# Fitting a nanobody to a mixed polar and nonpolar surface

The site on this target, the protein with UniProt accession Q9FT69, intersperses leucines and aromatic rings with charged side chains and exposed loop backbone. A binder has to cover the greasy patches without leaving buried polar groups unpaired.

Target sequence: LSTWVAHKDCLVLAATGSGKSLCFQIPALLTGKVVVVISPLISLMHDQCLKLSRHKVSACFLGSGQLDNCIEEKAMQGMYQIIYVCPETVVRLIKPLQKLAKTHGIALFAIDEAHCVSKWGHDFRPHYRKLSVLRENFCASNLEFLEYDVPIMALTATATVNVQEDILESLHLSKET

Starting nanobody: QLQLVETGGGLVKPGGSLRLSCVVSGFTFSHYAMAWVRQAPGKELEWVSGISPSGGRIYYKDSVKGRFTISTDNAKNTLYLQMSSLKPEDTAVYYCARYSRDWSYTMFDYWGQGTQVTVSS

Backbone model:
Amino acid sequence: LSTWVAHKDCLVLAATGSGKSLCFQIPALLTGKVVVVISPLISLMHDQCLKLSRHKVSACFLGSGQLDNCIEEKAMQGMYQIIYVCPETVVRLIKPLQKLAKTHGIALFAIDEAHCVSKWGHDFRPHYRKLSVLRENFCASNLEFLEYDVPIMALTATATVNVQEDILESLHLSKET
Amino acid sequence: QLQLVETGGGLVKPGGSLRLSCVVSGFTFSHYAMAWVRQAPGKELEWVSGISPSGGRIYYKDSVKGRFTISTDNAKNTLYLQMSSLKPEDTAVYYCARYSRDWSYTMFDYWGQGTQVTVSS
């Protein structure tokens, strides 16, 4: 958590059930800014939104599995503190997310199940390799209104050294973890 | 008064089948998306399946896909979950729930009381 306070990227290695989702949920609560979470599975996004709803935190998910067509528009208007998105959907939404960053602020991008980026891992998902666009499109050099790059937090429960290196390289993350 | 009432739970052997029903009253059933959510003993709530108001969009948790079928009968204001090839891991209290139209407040705004499904040899 101290790394995102310093406006830097990080890789979080934490066991399933150890509370690793708090690593990105707390920044949303502390800053009042939006946190965008990339997640690979509809059921994971449903379960997280349900849990947050029971704790009175406004959250939604976007992409495959969303049954309400109006949720995306509301999310881009800043109605939700935490927005879960599928990898392919976040790539489509880069421009609206830049506007959201300007109007309401984005505290960080959390890439959950980050091992999915690696062909060396057990759960490779090709759309995860496109997520380097987050660094490219949310850096202070490209967006005048940003004082600092929007931090990228990659999270995974397990990763070998090869997978960790692939995560850092593929997502263009800083070496400070 | 708005109500969601689940029935159809019970004890079944592995590989068996059950059909859960959720009869709704107090709102226009065809205007809301609906879901089945379950809770195993000592575990968190777990989304199982969701269906759009029209029935045209249906989604499942991967672990139940191909084994469970969600459906609606708008004439009877009833949501169904047909469960087949049941496994001990499916043991849980199953709730029907209505998706809110305002997720900034809550994700599911009304819940049934739940029906117990036990899969045991």

All structures were computer models, and their effects on binding were calculated rather than measured. Each design was compared with the parent sequence, the best found up to then. Mutations always refer to the binder, and the residues they touch to the target.

## Tyr59→Arg, Trp103→Met, Met107→Leu

Tyr59 in CDR2 lay against target Ile42, Gly65 and Leu67. In CDR3, Trp103 covered Cys60, Phe61, Ile71 and Tyr80, while Met107 met His46, Cys49 and Leu50. The mutations were predicted to diminish binding greatly. No reliable binding geometry emerged, perhaps because so much nonpolar packing changed at once.

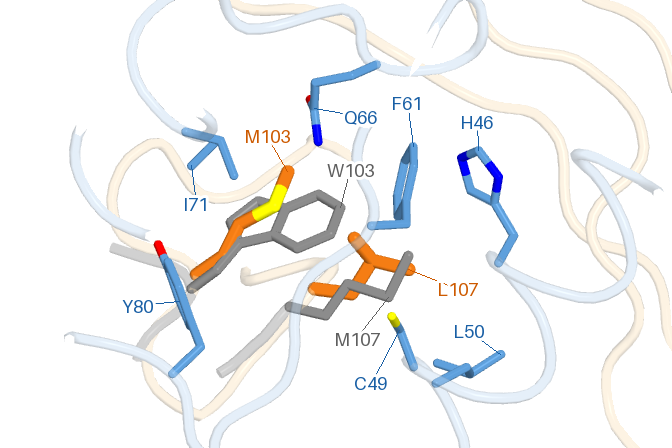
Trp103→Met and Met107→Leu, with old side chains gray, new ones orange, and target residues including Leu50, Phe61 and Tyr80 blue. The close-ups each come from a single predicted structure, whose polar contacts are dashed; the text follows the consensus of the predictions, so the two can differ.

## Ile51→Phe, Tyr105→Gln, Met107→Leu

Ile51 in CDR2 only grazed target Leu67, and Tyr105 in CDR3 grazed Ser53, whereas Met107 was well packed. This design ranked far lower and could not be placed with confidence. The recurrence of Leu107 hinted that branching fits poorly there, although that mutation was never isolated.

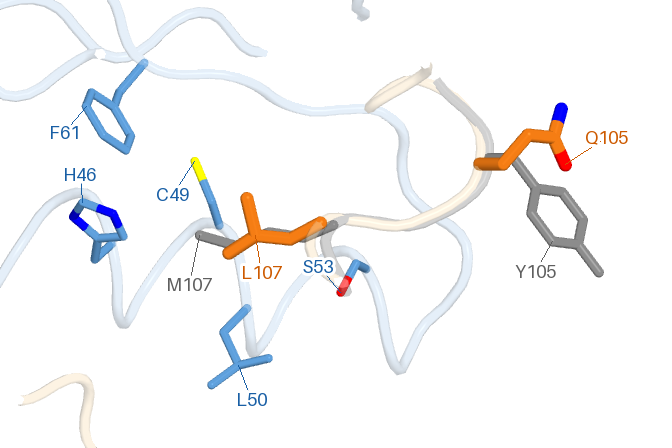
Met107→Leu and Tyr105→Gln with target His46, Cys49, Leu50, Ser53 and Phe61.

## Ala33→Pro, Ser104→Thr, Tyr105→Lys

Ala33 in CDR1 rested on target Leu67. In CDR3, Ser104 skimmed Ser58, Met79 and Tyr80, and Tyr105 brushed Ser53. The design ranked slightly higher and became the parent sequence. Thr104 now pressed against Met79 and Tyr80, plausibly through its added methyl group, while the other two positions kept their contacts.

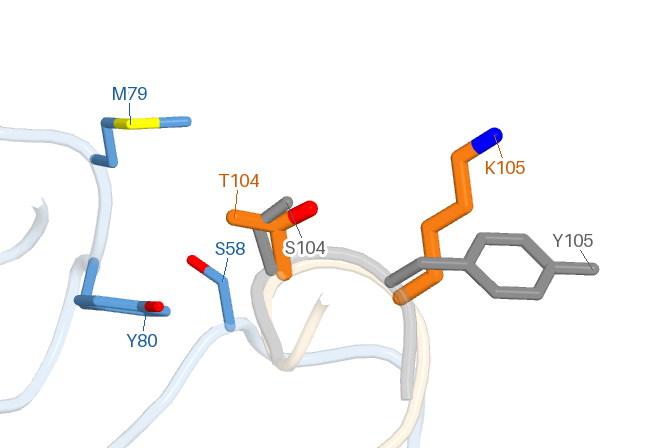
Ser104→Thr and Tyr105→Lys with target Ser58, Met79 and Tyr80.

## Pro33→His, Arg101→Lys, Lys105→Arg

Pro33 contacted target Leu67, the backbone of CDR3's Arg101 hydrogen-bonded to Lys74, and Lys105 grazed Ser53. These mutations were expected to reduce affinity. His33 additionally reached Asp68, but binder Tyr59 left target Ile42, so the larger ring may have shifted the fit.

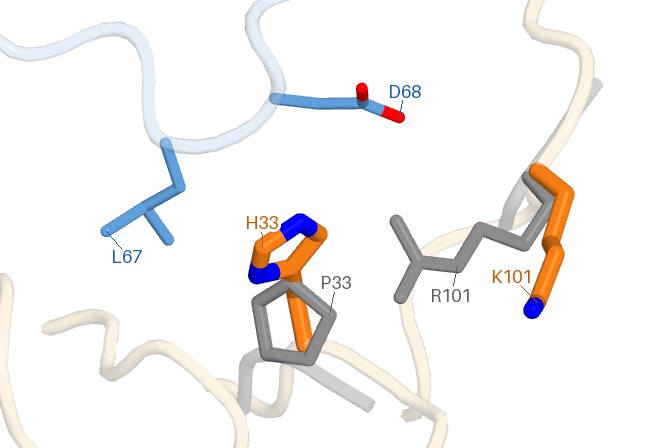
Pro33→His and Arg101→Lys with target Leu67 and Asp68.

## Pro33→Ala, Arg98→Lys, Lys105→Arg

Pro33 sat on target Leu67 and Lys105 brushed Ser53, while Arg98 in CDR3 had no lasting target partner. The combination was predicted to be deleterious. The contacts were essentially unchanged and did not explain why.

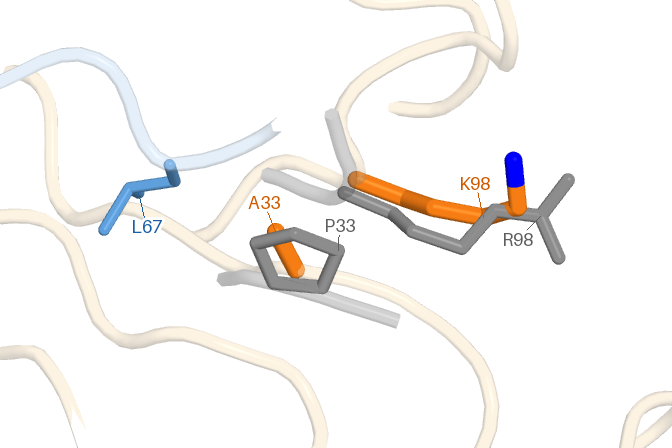
Pro33→Ala and Arg98→Lys with target Leu67.

## Pro33→Asn, Gly50→Ser, Arg101→Lys

Pro33 leaned on target Leu67, which Gly50 in CDR2 scarcely reached, and Arg101's backbone bonded to Lys74. The set was predicted to boost binding and was carried forward. Asn33 kept Leu67, Ser50 lightly touched His46 and Leu67, and binder Phe108 gained packing against His46. Better coverage of that histidine may have outweighed several losses, including the hydrogen bonds from binder position 101 to Lys74 and binder Trp47 to His46.

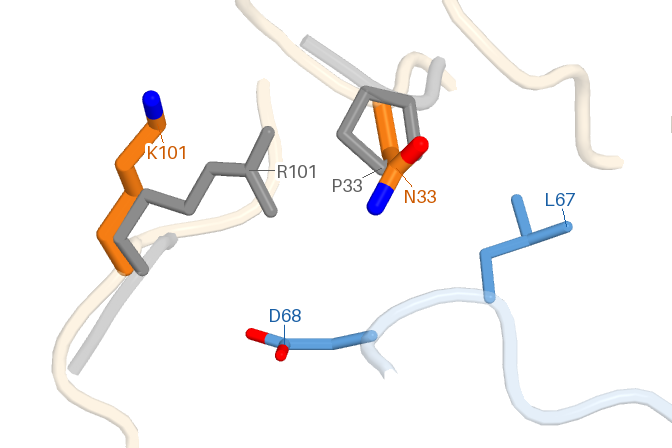
Arg101→Lys and Pro33→Asn with target Leu67 and Asp68.

## Asn33→Ala, Ser50→Gly, Lys105→Arg

Asn33 met target Leu67, Ser50 skimmed His46 and Leu67, and Lys105 now had no persistent contact. The design ranked lower. Binder Trp47 regained its bond to His46 and binder Glu44 formed a salt bridge with Lys51, but Gly50 and binder Phe108 both lost His46, which perhaps mattered more.

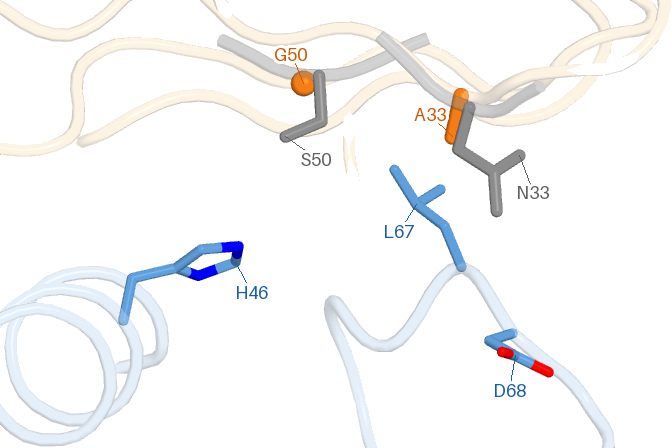
Asn33→Ala and Ser50→Gly with target His46, Leu67 and Asp68.

## Asn33→Ala, Ser50→Gly, Lys105→Asn

The same two residues beside target Leu67 were trimmed, and the unengaged Lys105 became asparagine. This was expected to reduce affinity sharply. Binder Phe108 again lost His46, and Asn105 merely brushed Ser53. Only position 105 differed from the preceding design, suggesting that a long, positive side chain helps there even without firm contact.

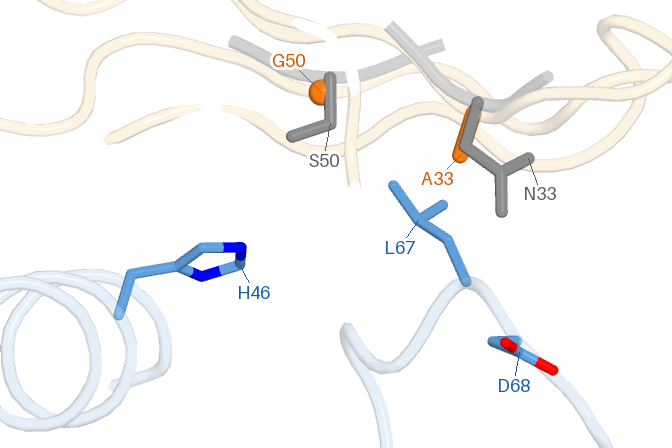
Asn33→Ala and Ser50→Gly beside target His46, Leu67 and Asp68.

## Ser50→Gly, Lys105→Arg

Ser50, lightly touching target His46 and Leu67, was mutated together with the unengaged Lys105. The pair was predicted to diminish binding. Binder Asn33 gained a hydrogen bond to the Leu67 backbone, yet binder Phe108 lost His46, as in every return to Gly50. A side chain at position 50 may support that packing.

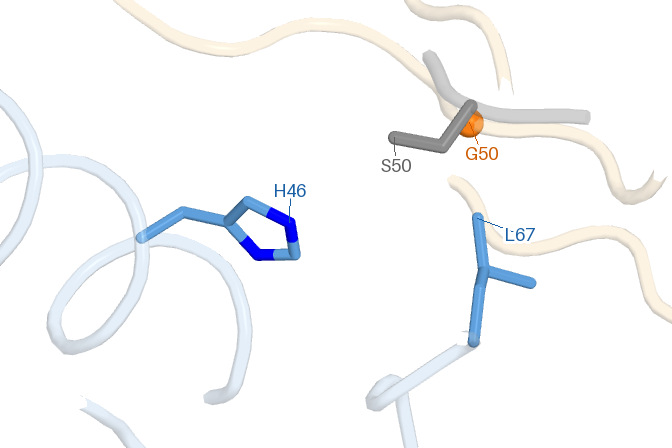
Ser50→Gly with target His46 and Leu67.

## His31→Ser, Ser50→Thr, Lys105→Arg

Neither His31 in CDR1 nor Lys105 engaged the target consistently, while Ser50 bordered His46 and Leu67. The design ranked slightly lower. Thr50 settled against Leu67, but binder Arg57 lost hydrogen bonds to Asn69 and the Leu67 backbone, possibly because the branched threonine crowded this target loop.

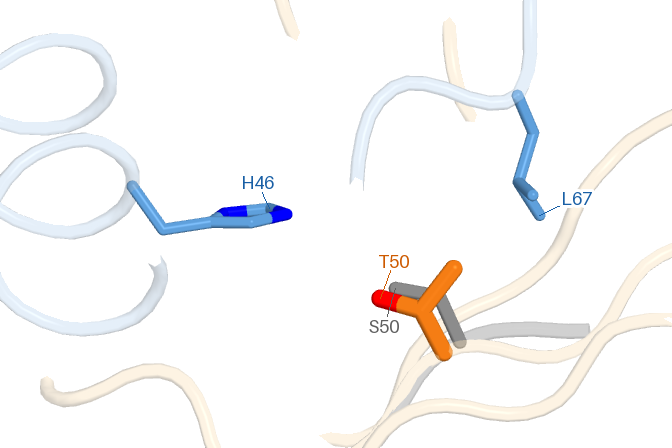
Ser50→Thr with target His46 and Leu67.

## His31→Ser, Lys105→Arg

Mutating only these two residues, neither in regular contact with the target, was predicted to be neutral, and the parent sequence stayed. Neither replacement found a partner. This pointed to position 50 as the likely source of the previous two setbacks.

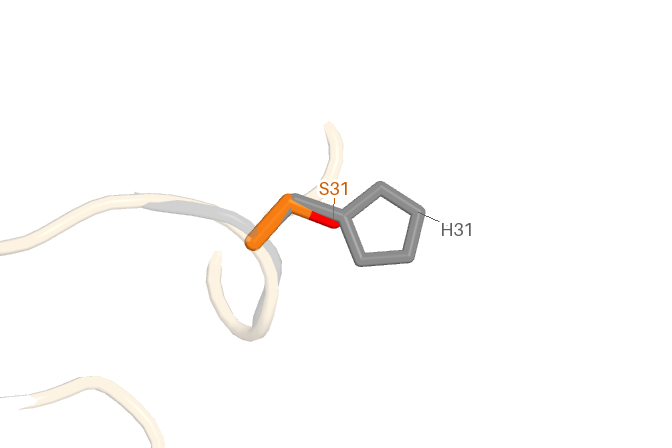
His31→Ser, with no target residue near enough to draw.

## Ser50→Asn, Ser52→Asn, Lys61→Arg

Both CDR2 serines grazed target Leu67, with Ser50 also near His46, and framework Lys61 now only brushed Ser43. The mutations were expected to enhance affinity slightly and were kept. Asn50 packed against Leu67 and hydrogen-bonded to the Gly65 backbone, while Asn52 stayed marginal. Arg61 lay on Ser43 and formed a salt bridge with Asp47. Either new polar link could have supplied the gain.

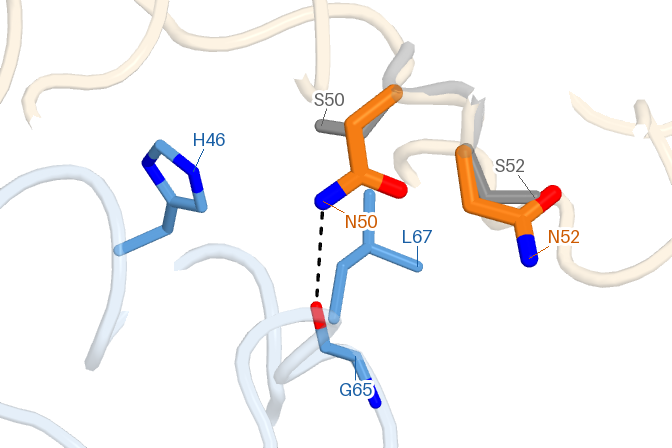
Ser50→Asn and Ser52→Asn with target His46, Gly65 and Leu67.

## His31→Ser, Asn50→Ser, Asn52→Ser

His31 lacked a stable partner, Asn50 held target Gly65 and Leu67, and Asn52 skimmed Leu67. The design ranked about level with the parent sequence and was not adopted. Ser50 gave up the Gly65 bond at little apparent cost, suggesting that the retained Arg61 lay behind the earlier gain.

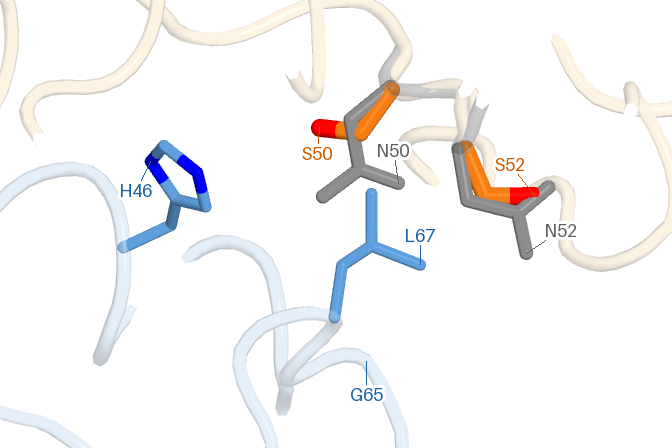
Asn50→Ser and Asn52→Ser with target His46, Gly65 and Leu67.

## Asn50→His, Phe108→Thr

Asn50 bonded to target Gly65, while Phe108 in CDR3 covered His46 and Leu50. The pair was predicted to be deleterious. His50 preserved the bond, but Thr108 hardly reached target Leu50 and Ser53, and the binder's framework lost some packing against Leu50 and Ile42. Removing the phenyl ring was a plausible cause, though His50 may have contributed.

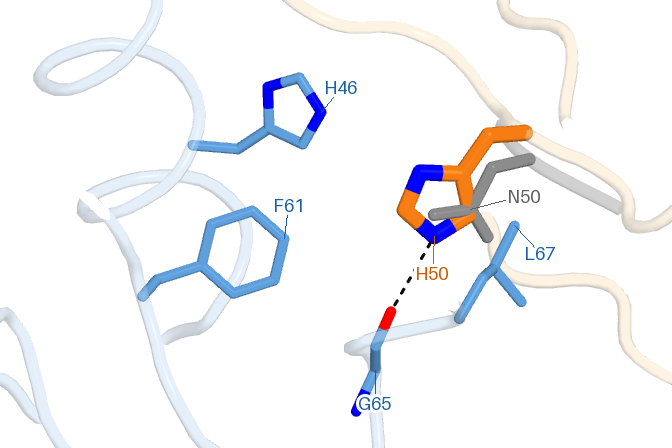
Asn50→His with target His46, Phe61, Gly65 and Leu67.

## Asn50→Met

This lone mutation replaced the amide that bonded to target Gly65 and rested on Leu67. It was predicted to diminish binding slightly. Met50 packed against both without the hydrogen bond, and binder Arg57 exchanged its bond to Asn69 for one to the Ser64 backbone. Since serine was tolerated without the Gly65 bond, bulk seemed the likelier problem.

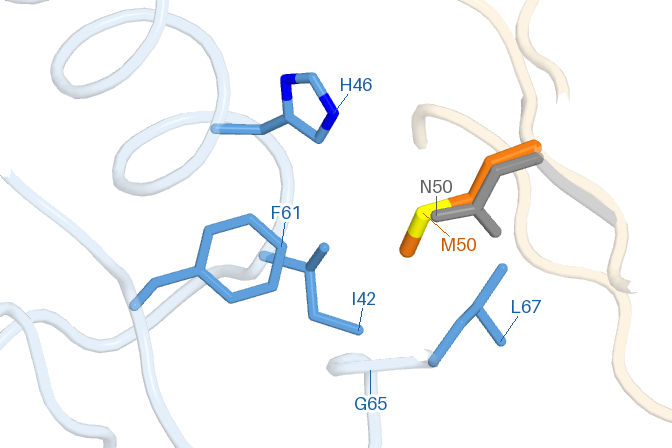
Asn50→Met with target Ile42, His46, Phe61, Gly65 and Leu67.

## The resulting sequence

The best design was the one that introduced Ser50→Asn, Ser52→Asn and Lys61→Arg, having inherited Asn33, Lys101, Thr104 and Lys105. It ranked far higher than the starting nanobody, and its interface was modelled with confidence.

Final nanobody: QLQLVETGGGLVKPGGSLRLSCVVSGFTFSHYNMAWVRQAPGKELEWVSNINPSGGRIYYRDSVKGRFTISTDNAKNTLYLQMSSLKPEDTAVYYCARYSKDWTKTMFDYWGQGTQVTVSS

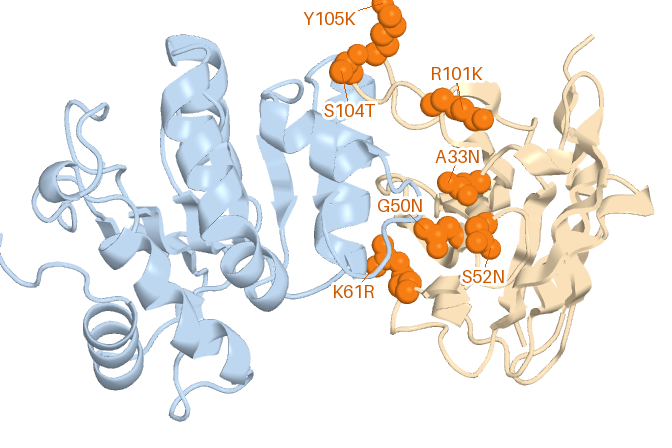
The final complex, with the target pale blue, the binder pale orange, and side chains that differ from the start as orange spheres.

## What this target wants from a binder

The predictions favored a large nonpolar core: binder Trp103 over target Phe61, Ile71 and Tyr80, and binder Met107 and Phe108 over His46 and Leu50, flanked by framework Leu45, Trp47 and Trp111. Binder Tyr99 and Thr106 added hydrogen bonds to His46 and Ser53, while binder Arg57 and Tyr59 held the Leu67 loop.

Around that core, they favored serine or asparagine at binder position 50, arginine at 61 facing target Asp47, and lysine or arginine at 105. Binder Asn33 and Thr104 were supported only in combination with other mutations.

They disfavored glycine at position 50 and, more mildly, threonine or methionine. Every design that replaced binder Tyr59, Trp103, Met107 or Phe108 also ranked lower, so these are prudent to keep, although none was tested alone.